# Minibinder design against a phage tail protein

The target was a phage tail protein from Enterobacterales.

Target sequence: MKNTQLESLTAFFRENVPARAMGAFTSVMDEMQFIPAAKDLGLEQYRQAVIRYSAVLSWERFPYRICDPRLLFSLMAAWLDDTDRELFDELGINEADPDWDVSVDSEETATVLVSVPMVEELVLVPDENGPIPWQGQRWRLADPEIWTAFSAQIFGADSTGAPVGDG

Starting binder sequence: SNLISAEFIVFHMKLRKMLKEAAKESGGKETAEEIFRRVFAEFLRLYGQYLSESERERLAAIGRERAVELVAEDARRRQ

Backbone model:
Amino acid sequence: MKNTQLESLTAFFRENVPARAMGAFTSVMDEMQFIPAAKDLGLEQYRQAVIRYSAVLSWERFPYRICDPRLLFSLMAAWLDDTDRELFDELGINEADPDWDVSVDSEETATVLVSVPMVEELVLVPDENGPIPWQGQRWRLADPEIWTAFSAQIFGADSTGAPVGDG
Amino acid sequence: SNLISAEFIVFHMKLRKMLKEAAKESGGKETAEEIFRRVFAEFLRLYGQYLSESERERLAAIGRERAVELVAEDARRRQ
Repeated sequence: MKNTQLESLTAFFRENVPARAMGAFTSVMDEMQFIPAAKDLGLEQYRQAVIRYSAVLSWERFPYRICDPRLLFSLMAAWLDDTDRELFDELGINEADPDWDVSVDSEETATVLVSVPMVEELVLVPDENGPIPWQGQRWRLADPEIWTAFSAQIFGADSTGAPVGDG
Repeated sequence: SNLISAEFIVFHMKLRKMLKEAAKESGGKETAEEIFRRVFAEFLRLYGQYLSESERERLAAIGRERAVELVAEDARRRQ
């Protein structure tokens, strides 16, 4: 099942960074925009729009003495190399490099933040029983869980982990 | 308990980006406090309504410390 680019990047860090360095890791979407950019993708797939956002990732109290922060930089570079980013060029959107911000908290920890631009296609496939009436026929999302995750984040309706109390 | 919300992290990143840009644009002409004051005033104008007083105070403390770091870093590069 396909995930958003943010979910993919998040999973990539969780799989490849030692767990003891991930204790204060958080990732979120910011500045989400809907861009009407319809396109026939072939193979009965149709792009209805593009979703643009800033992915923000944060490691508070990153233990740089036991986990090299360059691992984070290298993993980000590797993920970007493996991810199709051509949509930026197609739409004339500037693909800014990841914007890292690192500051030392103490002899043992640092605060590490990064933002990176994301663009994703909102792809429809024909489906006579699909929920989307568009252009005279019915469709479904090619990746329906992606849409559910965006809706939950936008409205704050879904917490898949129990929050630590709210002070 | 120091619960940090997803929304707080977004505003933290925005503040750090604004401070980084302002320090770069200043080119060594402003002190850290001068940069912090003008940036944080604008930050609050844009985002203050979404933040509690405790969140604003915490971000102010973070922002002052970061402005000092950025000015010192920029000064080293100019040497």

All structures and binding changes here were computed from predicted interfaces, not measured.

Trial 1. The starting design, the first incumbent, received I4→L and I35→V. In the binder's first helix, I4 only grazed target E60, while I35 in the second helix had no lasting contact with the target. Predicted binding was essentially unchanged, and the incumbent stayed. Neither new residue engaged the target, so these conservative swaps probably made little difference to the interface.

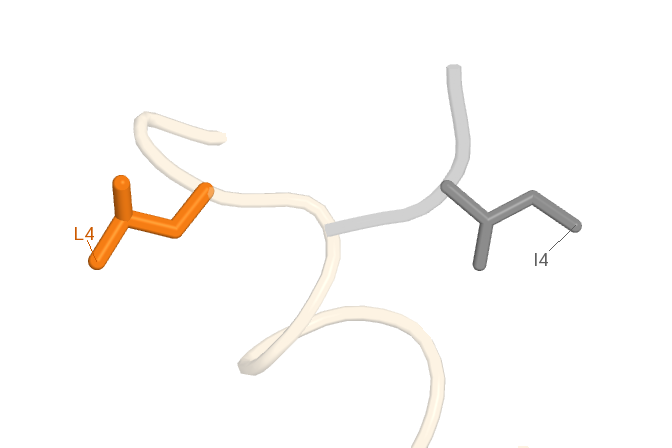
I4→L, with no target residue near enough to draw; close-ups show old side chains in gray, new ones in orange and target residues in blue. Throughout, dashed lines are the polar contacts of just the one model drawn; a bond that most other predictions lack is treated as absent in the text.

Trial 2. R66→Y and E69→R altered the third helix, where R66 formed a salt bridge with target D101 and E69 brushed target S103 and V104. The variant was predicted to bind worse and was dropped. It could not be placed reliably on the target. Tyrosine cannot replace arginine's positive charge beside an aspartate, a plausible cause, although the charge reversal at binder position 69 may also have mattered.

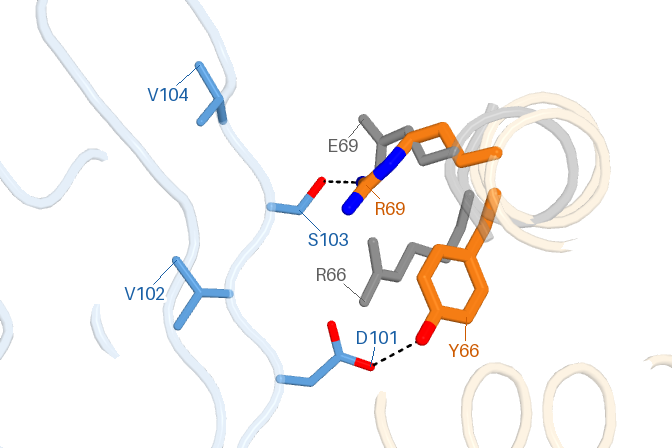
R66→Y and E69→R with target D101, V102, S103 and V104.

Trial 3. S1→L was paired with K14→H. S1, at the binder's tip, made no persistent contact, whereas K14 in the first helix formed salt bridges with target D30 and E31. Predicted binding was much weaker, and both mutations were discarded. No dependable binding arrangement emerged. Histidine is shorter than lysine and mostly neutral, so losing the pairing with these acidic residues was the likelier explanation.

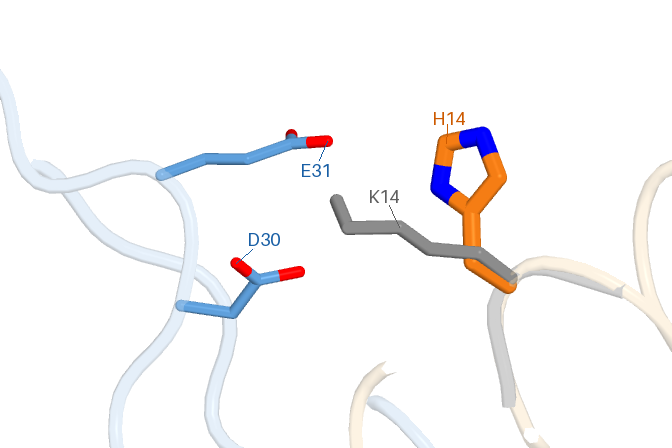
K14→H with target D30 and E31.

Trial 4. I4→R and E21→R both fell in the first helix. I4 lay just within reach of target E60, and E21 had no regular partner on the target. The predicted effect was positive, and this variant became the incumbent. Neither arginine held a contact with the target, so the contacts did not explain the gain. Added positive charge might have complemented the acidic target surface from a distance.

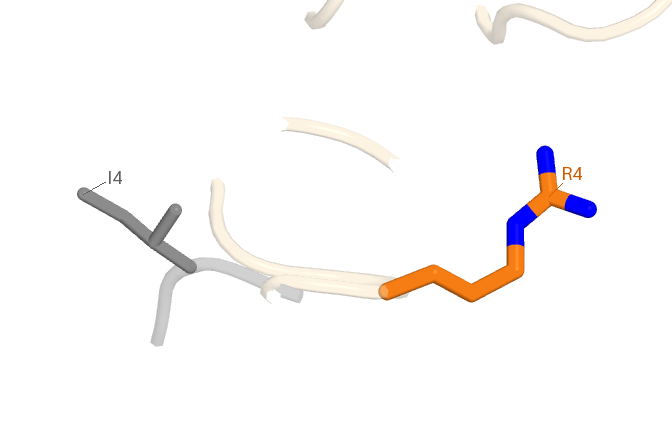
I4→R, with no target residue near enough to draw.

Trial 5. V10→H and R66→N were tested on the new incumbent. V10, in the first helix, rested against target V28 and D30, while R66 paired with target D101 and leaned on S103. The mutations were predicted to destabilize the complex greatly and were not kept. The binder's position on the target became uncertain. A larger, polar histidine may have fitted poorly in valine's place, and neutral asparagine could not form the salt bridge. Either could have caused the loss.

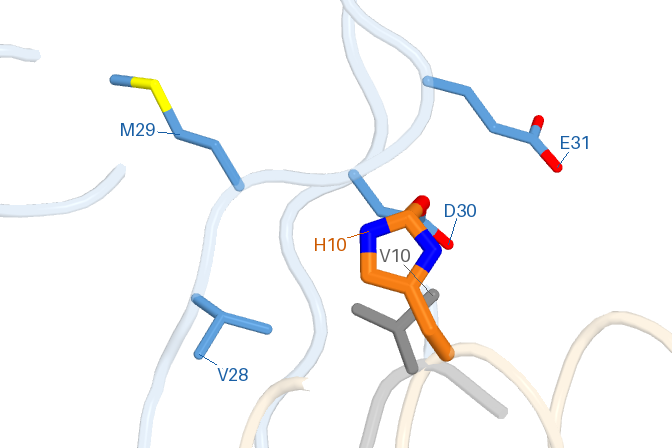
V10→H with target V28, M29, D30 and E31.

Trial 6. A6→M and I9→N changed neighboring turns of the first helix. A6 sat against target V28, and I9 against target T26 and S58, all strand residues. This variant was expected to be a weaker binder, so the incumbent remained. M6 lay against target T26, while N9 touched S58 and hydrogen-bonded to both T26 and S58. Asparagine appeared compatible with these hydroxyl groups, which suggested that methionine's bulk was the problem, though the two effects were not separated.

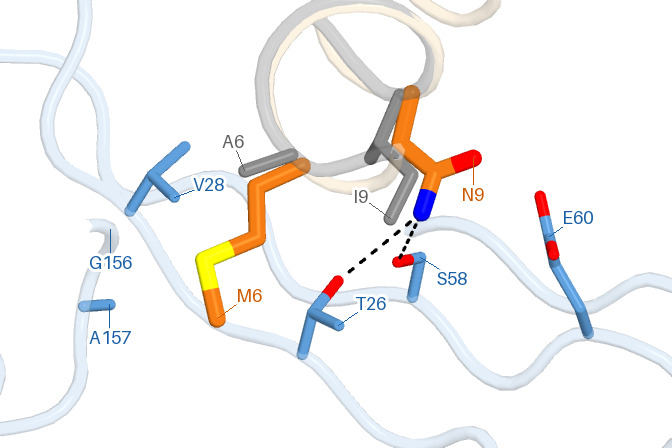
A6→M and I9→N with target T26, V28, S58, E60, G156 and A157.

Trial 7. I9→T came with M13→E. I9 contacted target T26 and S58, and M13, midway along the first helix, nestled against target V56, L113, V114 and S115. The predicted effect was negative, and the pair was rejected. T9 reached only S58. E13 still touched V56 and L113 and hydrogen-bonded to S115, but the binder shifted. Its R16 lost a hydrogen bond to target S103, K17 lost contact with target D99, and K20 lost a hydrogen bond to the target's W100 backbone. Placing a carboxylate on a largely hydrophobic patch was probably costly.

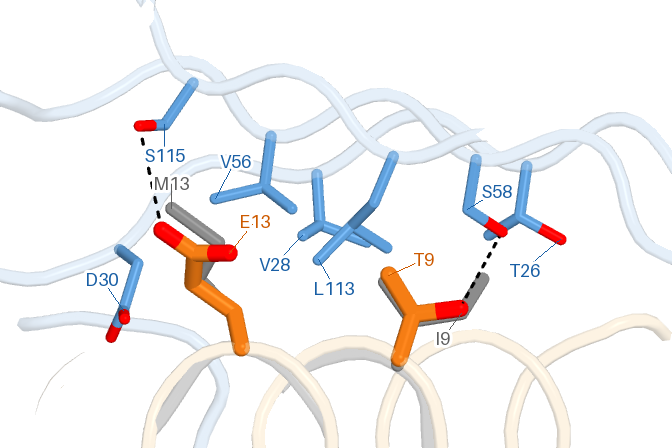
I9→T and M13→E with target T26, V28, D30, V56, S58, L113 and S115.

Trial 8. I9→T was combined with K20→D. I9 lay against target T26 and S58, while K20, further along the same helix, made a salt bridge with target D99 and a hydrogen bond to the W100 backbone. The variant was predicted to bind far worse and was set aside. Its placement was too uncertain to assign contacts. Aspartate would be expected to repel target D99, though a contribution from the threonine could not be excluded.

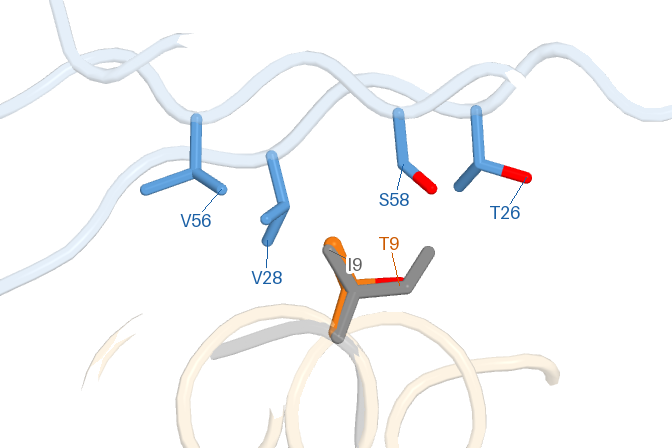
I9→T with target T26, V28, V56 and S58.

Trial 9. R16→Y and K20→R changed two basic residues of the first helix. R16 formed a salt bridge with target D101, hydrogen-bonded to S103 and lay against L113. K20 engaged target D99 and the W100 backbone. Predicted binding weakened sharply, leaving the incumbent in place. No reliable complex was obtained. Since binder position 20 kept its charge, suspicion fell mainly on the neutral, bulky tyrosine facing an acidic strand.

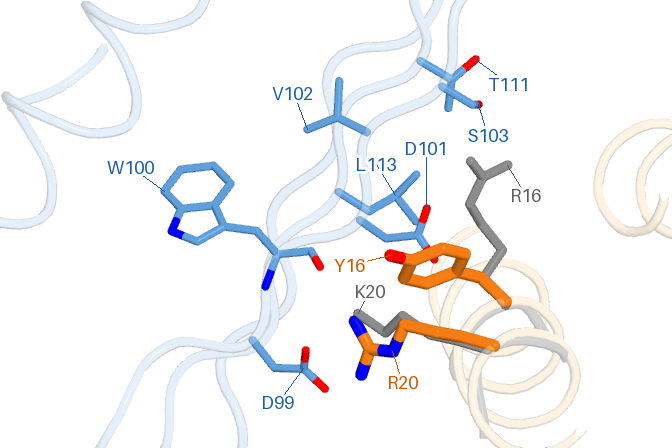
R16→Y and K20→R with target D99, W100, D101, V102, S103, T111 and L113.

Trial 10. I9→N was paired with L70→F. I9 rested on target T26 and S58, and L70 in the third helix had no sustained target contact. The pair was predicted to stabilize the complex greatly, and the variant became the incumbent. N9 hydrogen-bonded to target S58 and E60 and fitted against S58 and L113, while F70 stayed off the target. The binder shifted: A6 moved from target V28 to T26, V10 took over contact with target V56 from M13, H12 gained a hydrogen bond to target D101, and R16 lost its bond to target S103. Asparagine's amide probably suited this polar spot. However, it had also appeared in the weaker variant of trial 6, so its benefit may have depended on a small residue at binder position 6 or an indirect effect of F70.

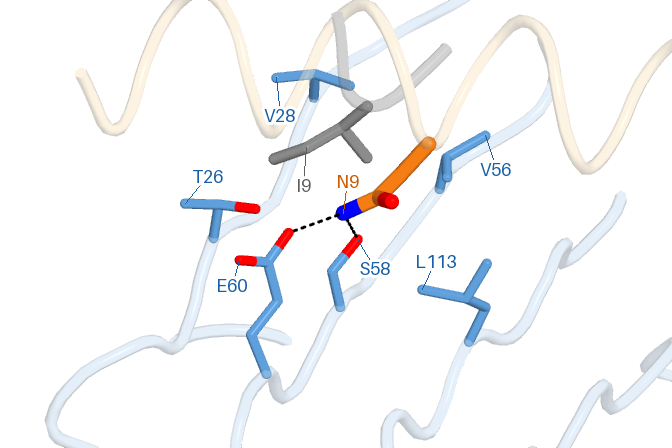
I9→N with target T26, V28, V56, S58, E60 and L113.

Trial 11. A6→P and N9→I were introduced into this incumbent. A6 touched target T26, and N9 hydrogen-bonded to target S58 and E60. The predicted effect was strongly negative, and neither mutation was retained. P6 contacted target V28, I9 lay against target S58 and L113 without the hydrogen bonds, and binder V10 lost target V56. The result was consistent with a useful role for asparagine, but proline could also have distorted the helix.

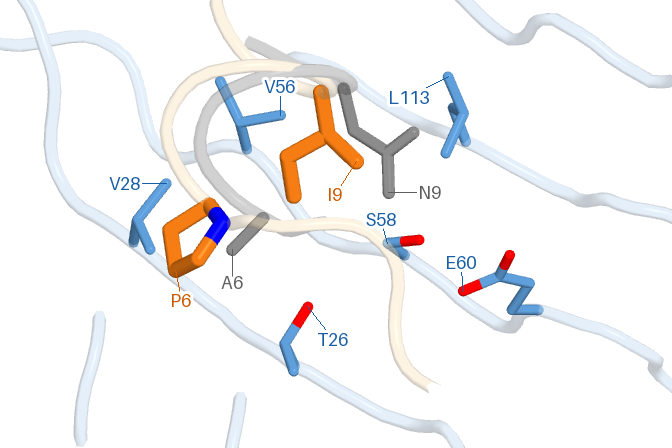
A6→P and N9→I with target T26, V28, V56, S58, E60 and L113.

Trial 12. H12→Y accompanied R16→I in the first helix. H12 hydrogen-bonded to target D101 and lay against D101 and L113. R16 now formed salt bridges with target D99 and D101 and hydrogen-bonded to the W100 backbone. The variant was expected to be a much weaker binder and was discarded. Y12 preserved histidine's contacts, but I16 scarcely reached D101. As the binder shifted, M13 lost target V114, while K17 and K20 gained hydrogen bonds to target S115 and the W100 backbone, respectively. These apparently could not offset the loss of arginine's salt bridges.

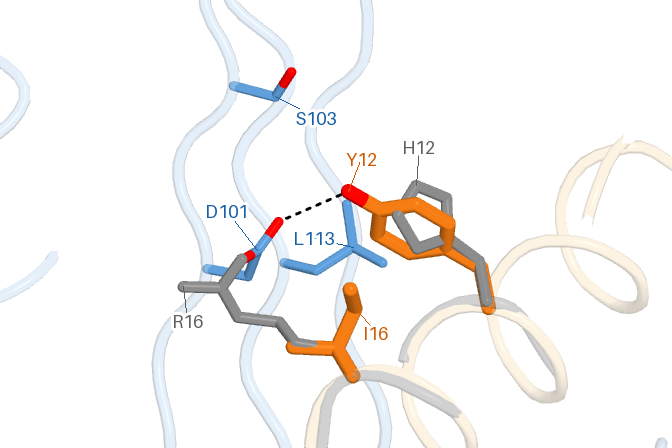
H12→Y and R16→I with target D101, S103 and L113.

Trial 13. A6→S was tested with R16→K. A6 sat against target T26, and R16 spanned target D99, D101 and the W100 backbone. Predicted binding was weaker, so the incumbent was kept. S6 still touched T26. K16 retained the D99 salt bridge and the backbone hydrogen bond but no longer formed a salt bridge with D101, and binder K20 lost its own pairing with D99. Charge alone seemed insufficient: arginine's broad guanidinium group can probably bridge both aspartates better than lysine's amine.

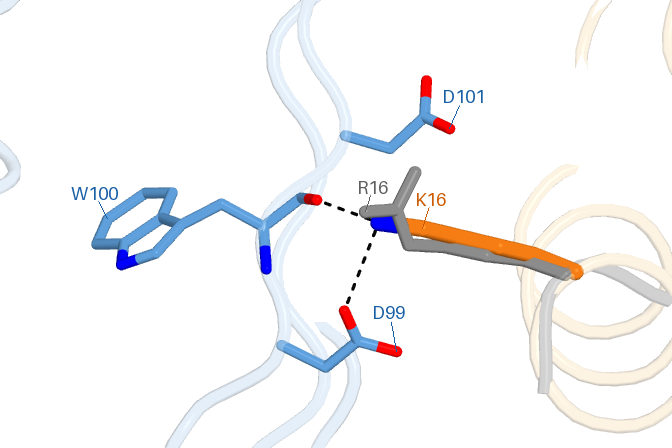
R16→K with target D99, W100 and D101.

Trial 14. H12→R and R66→Q changed residues that shared target D101. H12 hydrogen-bonded to it and touched target L113, while R66 made a salt bridge with it and hydrogen-bonded to target S103. The mutations were predicted to destabilize the complex and were dropped. R12 took over the D101 salt bridge and S103 hydrogen bond and still touched L113, while Q66 only hydrogen-bonded to D101. Supplying the charge from the first helix apparently did not replace the original arrangement, in which the third helix may have provided a separate anchor.

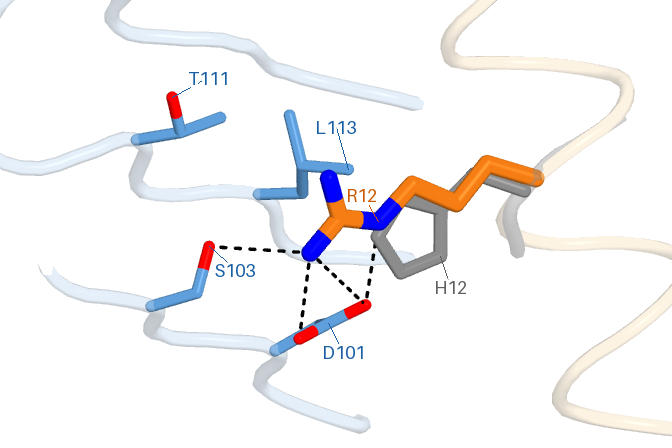
H12→R with target D101, S103, T111 and L113.

Trial 15. S5→R and V10→N both lay early in the first helix. S5 hydrogen-bonded to target E60, and V10 fitted against target D30 and V56. The variant was predicted to bind much worse and did not replace the incumbent. R5 formed a salt bridge with E60 but came close to the target's positively charged R61. N10 kept D30 but lost V56. Binder A6 also lost target T26, although K17 gained a salt bridge with target E31. Charge repulsion and the lost hydrophobic contact probably outweighed the new salt bridges.

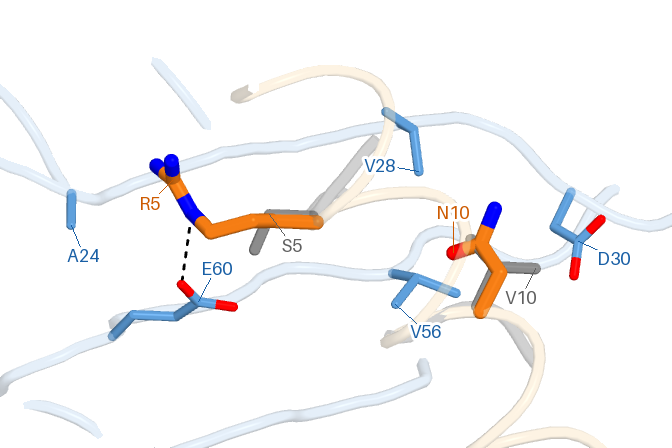
S5→R and V10→N with target A24, V28, D30, V56 and E60.

The best design overall came from trial 10 and carried I4→R, I9→N, E21→R and L70→F. It was predicted to bind far better than the starting design, with a confidently modelled interface.

Final binder sequence: SNLRSAEFNVFHMKLRKMLKRAAKESGGKETAEEIFRRVFAEFLRLYGQYLSESERERLAAIGRERAVEFVAEDARRRQ

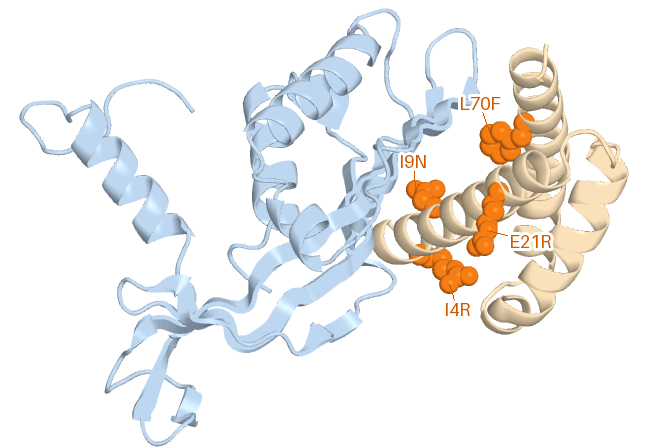
The final complex, with the target in pale blue, the binder in pale orange and side chains that differ from the start as orange spheres.

The predictions favored a helix lying against the target's strands, with a hydrophobic center and positive charges facing the acidic residues around it. At the center, they favored binder V10 against target V56 and M13 against target L113, V114 and S115. The preferred charges were binder K14 for target D30 and E31, R16 for D99 and D101, K20 for D99, and R66 from the third helix for D101, where binder H12 added a hydrogen bond. Near the helix's start, they favored compact residues: S5 and N9 hydrogen-bonding to target E60, N9 also to S58, and A6 beside target T26.

The predictions argued against removing or reversing those positive charges, replacing R16 even with lysine, putting polar residues at binder positions 10 or 13, bulk or proline at position 6, and arginine at position 5 near target R61. Because every trial changed two residues, these individual preferences remained inferences.